# Mutating a nanobody against a histidine phosphatase family protein

The target is a histidine phosphatase family protein from an Alphaproteobacteria bacterium.

Target sequence: MIIPLKPFYFIRHGETDWNRRNLIMGSQDIPLNEVGFSQAHEASSILANEGFGVIISSPRIRAKQTAEVISKKTNKMILFEEGLAEITWGEAEGQPPDPTKSIFNDADRPPGAETFSAFQGRVVEAIRAVLLREKIPLIVSHGGVFKALTYYLGYQDLRSSNCTPYLFKPPSEFSRLWLVCPLCQKG

Starting nanobody, numbered sequentially along the chain: EVQLVESGGGLVQAGDSLRLSCTASGRIPRDSISAWFRQAPGKEREFVSVIQWLGGATDYADSVRGRFSISADSAKNTVYLQMNSLKPEDTAVYYCAVARLRGDPDEPIEDKIDHWGQGTQVTVSS

Computed backbone of the complex, before any changes:
């Protein structure tokens, strides 16, 4: 199914200690660290005047905590969407990433991990379902989800830093390109 | 205030290549696109190509796909259009355009072109 041609916002959760230590989290439910909360507060200020009406969060605690900071600043309700959970990494969880392997290559996935193709399928379906029921959501999720979504939209390997908010704009009448626009603090 | 200056236009023969450049007077924000449009005599301005500065994603009008290539050099604040296998139908004034992606999420990007260049003529003879 094609993602509805509607704008939405996206933010990757704030930093955790496993981000700092460069360890794979996947399904492990690691909370934000102090830097992560500070990042979420900064992001909430950037997002305060943006045009979303609801926050749709991954169920992982790091995403929930990020969403809660934003919700408090913006007074927007949080709803949870299971399909927005991070790609599972199986036996590689808790280990450093292997730089010779690609998340996009199903043959590179460690034992017990979901394939990229299955992961991307559930992410695209989750985004589709959210956009069918919500006018303009803010999605709070993960780096793998951002990669899967942007790869589906035609980007090769776009990465998100922790708590960088994005506006996704649907294709215009002259181009088929979804536009992925980072937001920054206004001067 | 950003100003855009196109260069690289000229007269060439069918089958030739030409590279257009568009240099911005200031830094183009990462939340921007750059685009090329063209206008032949007596015709409406039409889309040619677009690049998003973040991530380098590109798209092309069907009439030029496979022959033209857009690229960007952020260090030089410059966007290029490499035009190969030129045809007489490619004869037009080519315009560089920049748009910020910020603002109302429902607003179409084509209504928000912030800056246009003055244009550079490309003429392709038989």
């Amino acid at each position: 199914m094609i993602i509805p041609l509607k704008p939405f916002y996206f933010i990757r959760h704030g930093e955790t200690d496993w981000n700092r230590r460069n360890l794979i989290m996947g399904s492990q439910d690691i909370p934000l660290n102090e830097v992560g909360f500070s990042q979420a507060h900064e992001a909430s200020s950037i997002l305060a005047n943006e045009g979303f009406g609801v926050i749709i969060s991954s169920p992982r605690i790091r995403a929930k905590q990020t969403a809660e900071v934003i919700s408090k600043k913006t007074n927007k309700m949080i709803l949870f969407e299971e399909g927005l959970a991070e790609i599972t990494w199986g036996e590689a969880e808790g280990q450093p990433p292997d730089p010779t392997k690609s998340i996009f290559n199903d043959a590179d996935r460690p034992p017990g991990a979901e394939t990229f193709s299955a992961f991307q399928g559930r992410v695209v379906e989750a985004i589709r379902a959210v956009l069918l029921r919500e006018k303009i959501p803010l999605i709070v999720s993960h780096g793998g989800v951002f990669k899967a979504l942007t790869y589906y939209l035609g980007y090769q390997d776009l990465r998100s830093s922790n708590c960088t908010p994005y506006l996704f704009k649907p294709p215009s009448e002259f181009s088929r390109l979804w536009l992925v626009c980072p937001l920054c603090q206004k001067g | 205030e950003v100003q855009l200056v196109e260069s690289g236009g000229g007269l060439v023969q069918a089958g030739d290549s030409l590279r257009l450049s568009c240099t911005a007077s200031g830094r183009i924000p990462r939340d921007s696109i750059s685009a090329w449009f063209r206008q032949a005599p007596g015709k409406e301005r039409e889309f040619v190509s677009v690049i998003q500065w973040l991530g380098g994603a590109t798209d092309y009008a069907d009439s030029v796909r496979g022959r033209f290539s857009i690229s960007a050099d952020s260090a030089k604040n410059t966007v290029y259009l490499q035009m190969n296998s030129l045809k007489p139908e490619d004869t037009a004034v080519y315009y560089c355009a920049v748009a910020r992606l910020r603002g109302d999420p429902d607003e179409p990007i084509e209504d928000k072109i912030d800056h246009w260049g003055q244009g550079t003529q490309v003429t392709v003879s038989s």

All structures and binding outcomes here are computed predictions, with no measurements behind them.

## L to F at position 101

The nanobody's L101, in CDR3, rests against target L179 and C181. With phenylalanine there, the variant is predicted to bind more weakly than the starting design, which remains the baseline. No reliable bound arrangement emerges, so one can only infer that the rigid ring fits this hydrophobic patch less well than leucine.

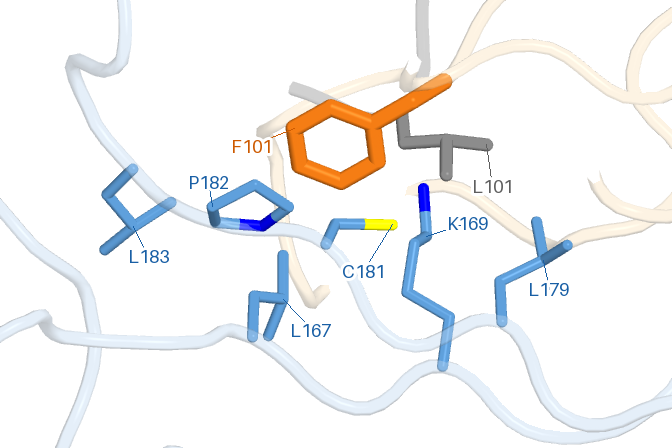
L to F at position 101, with the old side chain in gray, the new one in orange, and target residues including L179 and C181 in blue. Dashes in these pictures mark polar contacts in a single prediction; the discussion ignores those that don't recur across predictions.

## R to K at position 30, D to L at position 59

R30 in CDR1 has no steady target contact, while D59 in CDR2 hydrogen bonds to target S175 and the backbone of R176. Together the mutations are predicted to weaken binding, and both are dropped. The variant's placement is uncertain. Leucine's inability to make those hydrogen bonds is a likely cause, though neither mutation is tested alone.

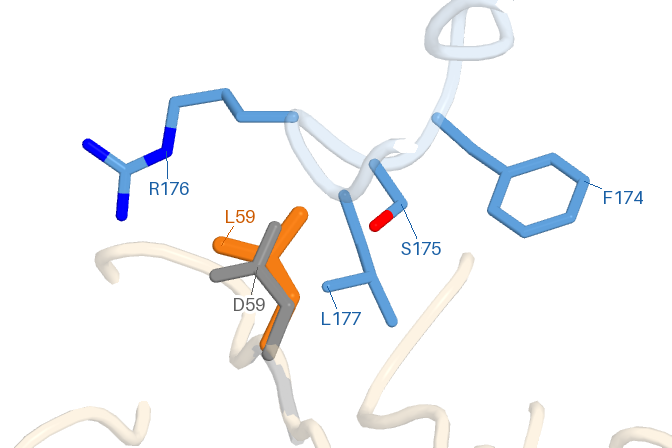
D to L at position 59, laid onto the earlier design's pose beside target S175 and R176.

## L to S at position 54, L to M at position 101

L54 in CDR2 touches target L158 and P182, and the binder's L101 touches target L179 and C181. This pair is predicted to bind more weakly than the baseline, and its contacts cannot be read with confidence. Serine gives up hydrophobic surface and methionine adds flexibility, so either could be responsible.

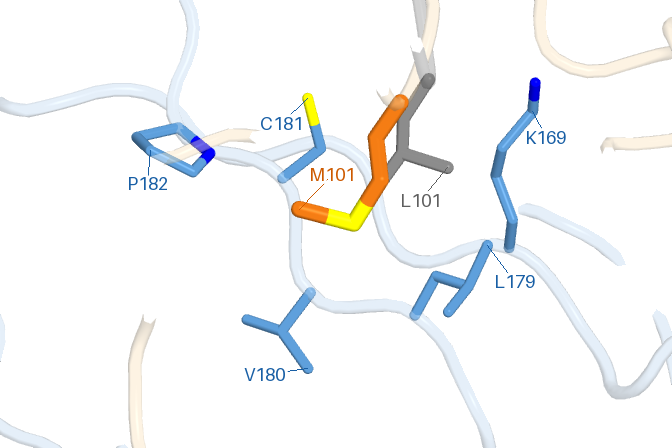
L to M at position 101, near target L179 and C181.

## G to N at position 56

G56 sits in CDR2 and makes no lasting contact with the target. The asparagine variant is predicted to bind more tightly and becomes the baseline. N56 has no steady partner either, so the contacts do not explain the gain.

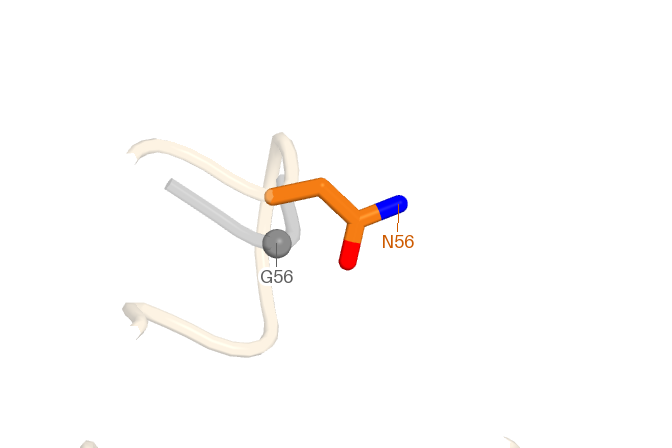
G to N at position 56, with no target residue close enough to draw.

## Q to L at position 52

Q52 in CDR2 lies against target Y155 and hydrogen bonds both to that tyrosine and to the backbone of target V180. With leucine, the nanobody is predicted to bind much more weakly, so glutamine stays. The variant has no well-defined position on the target. Leucine cannot make either hydrogen bond, and its shape may not fit well enough to compensate.

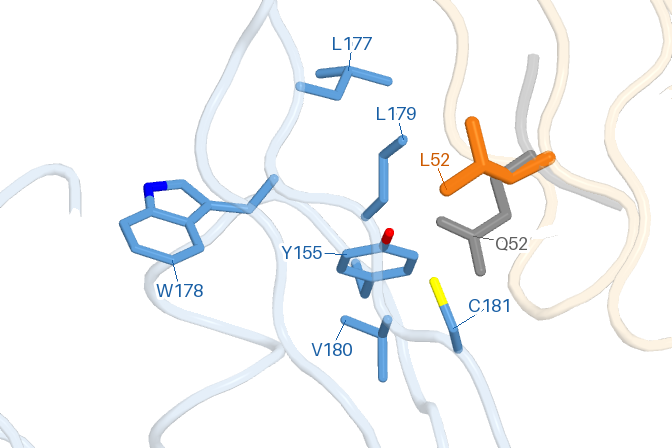
Q to L at position 52, near target Y155 and V180.

## T to S at position 58

T58 in CDR2 only grazes target L177. Predicted binding is about the same with serine, and the baseline keeps threonine. S58 makes the same marginal contact, while elsewhere the binder's E110 gains a hydrogen bond to target S172. Threonine's methyl group appears to matter little.

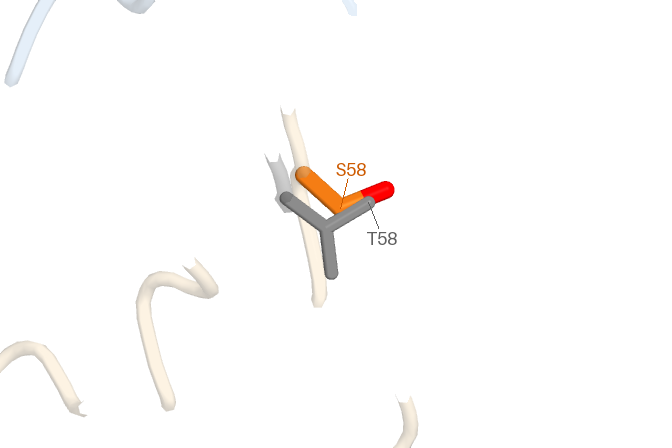
T to S at position 58, with no target residue near enough to show.

## Q to F at position 52, G to V at position 55

In CDR2, Q52 hydrogen bonds to target Y155 and the V180 backbone, and G55 brushes target Y155, Q156 and L158. The variant is predicted to bind far more weakly and is set aside. No dependable complex is modelled. Both mutations add bulk near target Y155, so crowding is plausible, but their effects cannot be separated.

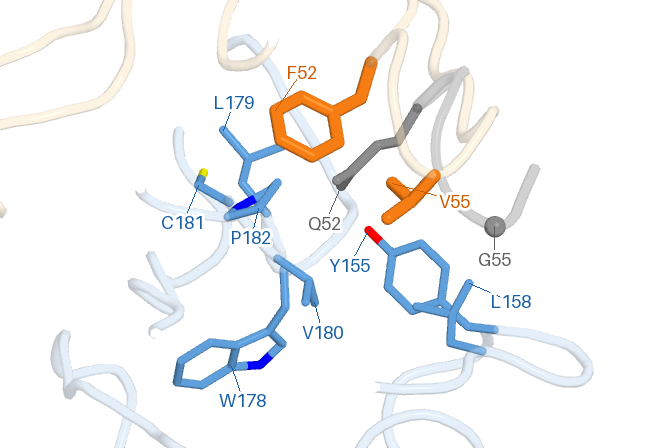
Q to F at position 52 and G to V at position 55, near target Y155, L158 and V180.

## P to I at position 105, E to I at position 107

In CDR3, P105 sits against target P7 and L167, and E107 lightly touches target K169. The double mutant is predicted to bind more tightly, and both isoleucines join N56 in the baseline.

I105 keeps proline's partners, while I107 has no steady contact in this model. A larger aliphatic side chain may cover the patch at target P7 and L167 better, although removing the glutamate could also contribute.

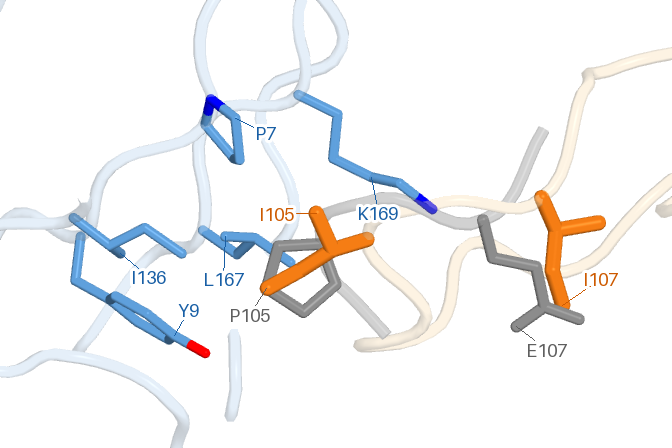
P to I at position 105 and E to I at position 107, near target P7, L167 and K169.

## V to Q at position 50, K to W at position 112

V50 in CDR2 just reaches target S175 and L177, and K112 in CDR3 has no regular partner on the target. Predicted binding is much weaker, so the baseline stands. The new contacts are uncertain. A longer, polar residue may be unwelcome beside target L177, or tryptophan may disturb the shape of CDR3.

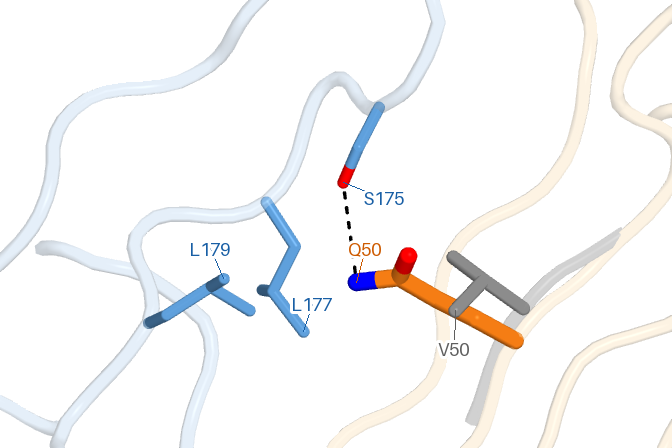
V to Q at position 50, near target S175, L177 and L179.

## G to S at position 55, A to L at position 57

The binder's G55 skims target Y155, Q156 and L158, while its CDR2 neighbor A57 nestles against target Y155 and L177. This variant is predicted to bind far more weakly and is not kept. It cannot be placed reliably, perhaps because this stretch of CDR2 lies too close to the target to accept one or both larger side chains.

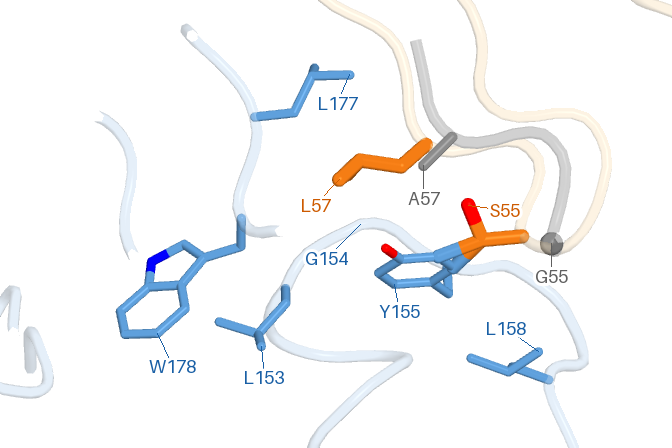
G to S at position 55 and A to L at position 57, near target Y155, L158 and L177.

## Q to L at position 52, L to F at position 101

The binder's Q52 engages target Y155 and V180, and its L101 covers target L179 and C181. The combination is predicted to bind much more weakly than the baseline, with no trustworthy binding mode. Each mutation has already been unfavorable alone, and nothing suggests that one rescues the other.

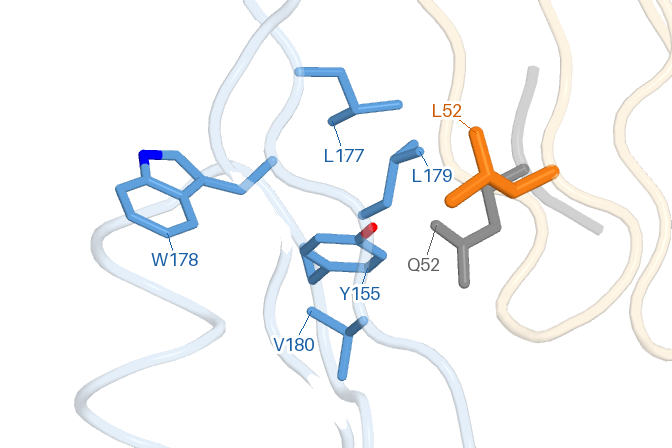
Q to L at position 52, with target Y155, L177 and V180.

## A to E at position 57, K to Q at position 112

The binder's A57 meets target Y155 and L177, whereas its K112 has no steady contact. With both replaced, predicted binding is far weaker, and neither mutation is carried forward. The complex is too uncertain to inspect. Pressing a carboxylate against a largely nonpolar surface is the likelier problem, though an effect from position 112 is not excluded.

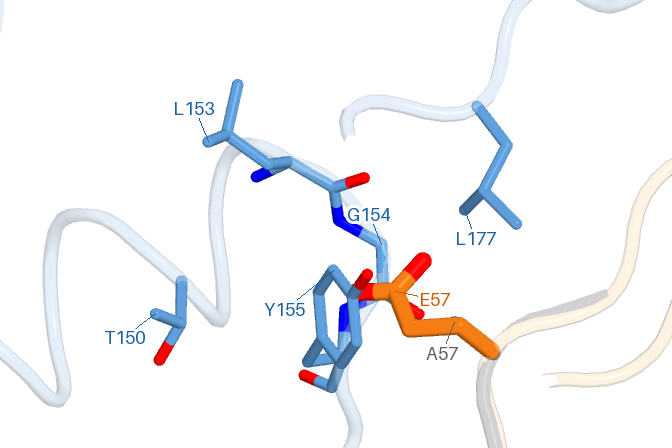
A to E at position 57, laid onto the earlier design's pose near target Y155 and L177.

## D to E at position 59

In the baseline, D59 lies against target S175 and R176, hydrogen bonding to the serine and to the arginine's backbone. The glutamate variant is predicted to bind much more weakly, so aspartate stays.

E59 touches target R176 and L177 but makes neither hydrogen bond. In the nanobody framework, F47 shifts from target S175 to R176, and R65 is no longer close to that arginine's like charge. Since glutamate preserves the negative charge, the likely issue is reach: an extra methylene puts the carboxylate out of position.

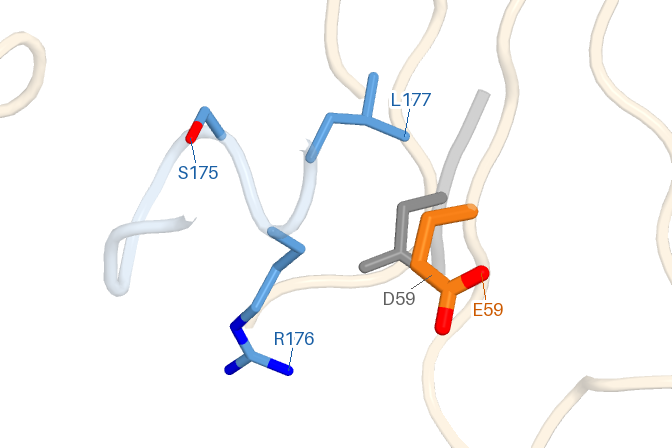
D to E at position 59, beside target S175, R176 and L177.

## Q to V at position 52, R to V at position 102

The binder's Q52 leans on target Y155 and hydrogen bonds to it and to the V180 backbone. R102 in CDR3 uses its own backbone to hydrogen bond with target K169. This variant is predicted to bind much more tightly, and both valines enter the baseline.

V52 still contacts target Y155 without glutamine's hydrogen bonds, and V102 keeps the backbone bond. The binder's E110 gains a hydrogen bond to the backbone of target E173. Given the earlier result with leucine at 52, hydrophobicity alone is a poor explanation. Valine's compact, beta-branched shape may fit better, and removing arginine near target K169 may ease charge repulsion. Neither mutation is isolated, so the credit belongs to the pair.

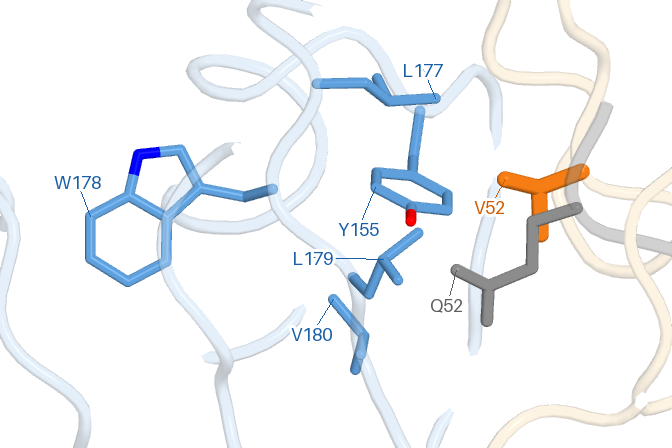
Q to V at position 52, near target Y155, L177 and V180.

## V to I at position 52

The binder's V52 rests on target Y155. Isoleucine leaves predicted binding essentially unchanged, and valine is retained. I52 reaches target L177 as well as Y155, and the binder's D59 also picks up target L177. Meanwhile, its F47 loses contact with target S175, and its E110 loses a hydrogen bond to target S172. These changes may cancel, and the result fits a preference for beta-branching here.

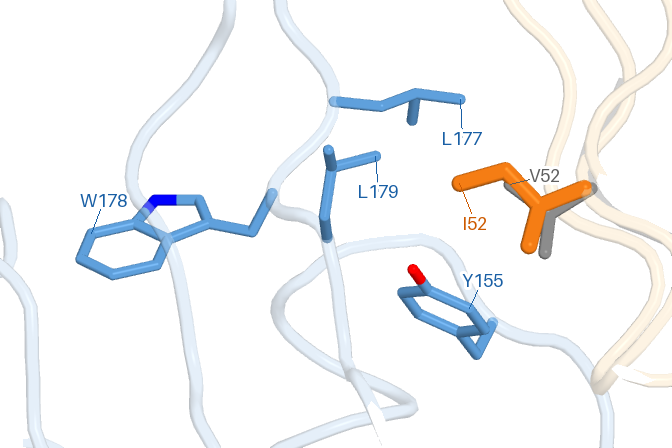
V to I at position 52, beside target Y155 and L177.

## L to A at position 101

L101 in CDR3 still lies on target L179 and C181. Shortened to alanine, it gives a variant predicted to bind far more weakly, and the baseline is unchanged.

A101 only brushes target C181, and the binder's E110 loses its bond to the target E173 backbone. New contacts from the binder's D31 and L54 to target P182 evidently do not compensate. Taken with the phenylalanine result, this suggests that the patch needs filling by something close to leucine in size and shape.

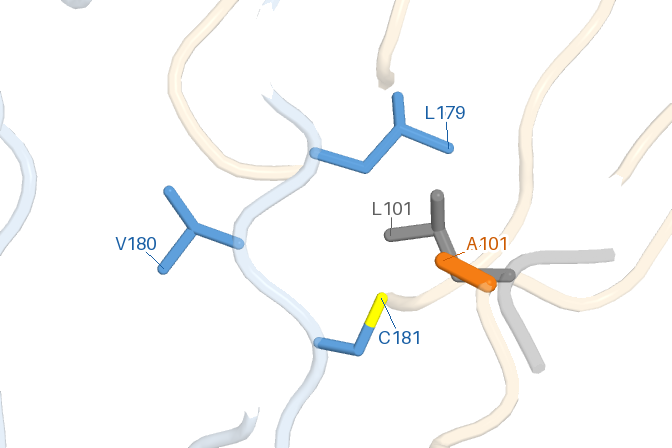
L to A at position 101, beside target L179, V180 and C181.

## T to G at position 58

The binder's T58 makes only glancing contact with target L177. The glycine variant is predicted to bind more weakly and is dropped. That slight contact persists, so the interface offers no direct explanation. Because serine is tolerated, glycine may be making the backbone too flexible.

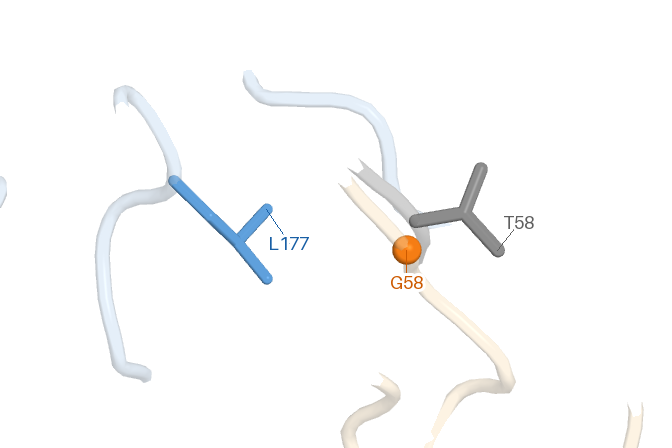
T to G at position 58, near target L177.

## G to H at position 55, E to L at position 110

In this baseline, G55 forms a backbone-to-backbone hydrogen bond with target Q156. E110 in CDR3 hydrogen bonds to target S172 and the E173 backbone, and lies against target F174. The variant is predicted to bind much more weakly, and neither mutation is kept.

H55 trades the Q156 bond for contacts with target Y155 and L158 and a hydrogen bond to the V180 backbone. It seems to displace its neighbors: V52 loses target Y155, and L54 moves from target L158 to P182. L110 touches target S172 and F174 but lacks glutamate's hydrogen bonds. Either disruption could account for the loss.

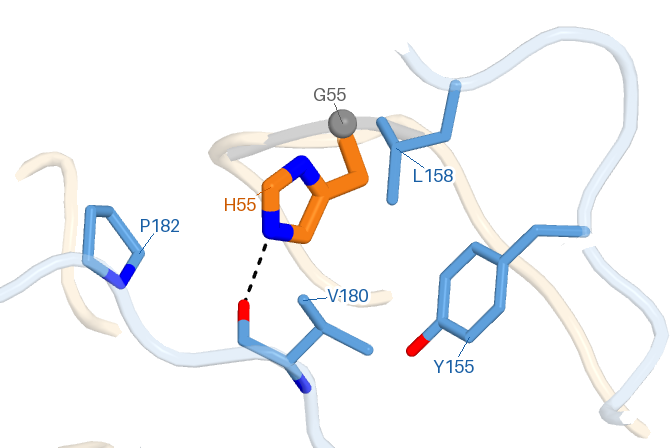
G to H at position 55, with the old binder laid onto the new pose near target Y155, L158 and V180.

## The final design and what the predictions favor

The best design carries Q to V at position 52, G to N at position 56, R to V at position 102, P to I at position 105 and E to I at position 107. It is predicted to bind much more tightly than the starting nanobody, and its interface is modelled with confidence.

Final sequence: EVQLVESGGGLVQAGDSLRLSCTASGRIPRDSISAWFRQAPGKEREFVSVIVWLGNATDYADSVRGRFSISADSAKNTVYLQMNSLKPEDTAVYYCAVARLVGDIDIPIEDKIDHWGQGTQVTVSS

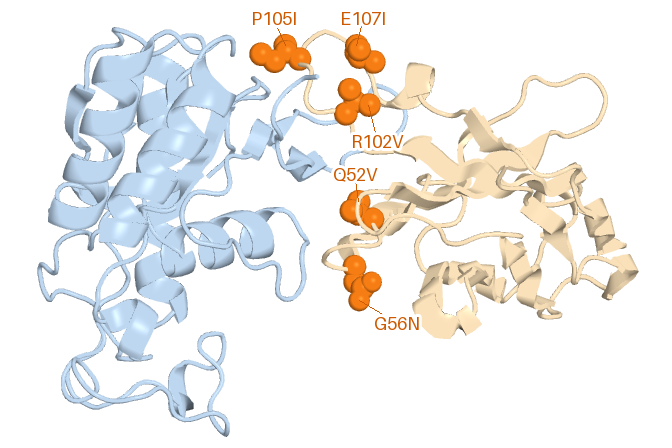
The whole final complex, with the target in pale blue, the binder in pale orange, and side chains that differ from the start as orange spheres.

The predictions favor well-fitted aliphatic side chains over the target's hydrophobic strands and nearby loops. In CDR3, L101 covers target L179 and C181, I109 also meets target L179, and I105 contacts target P7, Y9, I136 and L167. Target K169 is held by the backbone of the binder's V102, D104 and I107. In CDR2, the surface around target Y155 favors valine or isoleucine at 52, with L54 reaching target L158. Small residues appear preferable at 55 and 57, although that evidence comes only from double mutants.

The target loop from S172 to R176 favors precisely placed polar groups. The binder's D59 and E110 supply hydrogen bonds, its D62 forms a salt bridge with target R176, and its framework aromatics F37 and F47 lie against target F174.

On the binder, the predictions argue against leucine at 52, glycine at 58, a longer acid at 59, and either phenylalanine or alanine at 101. They also give no reason to add bulk simply to gain contacts, since a new contact can come at the cost of those its neighbors already make.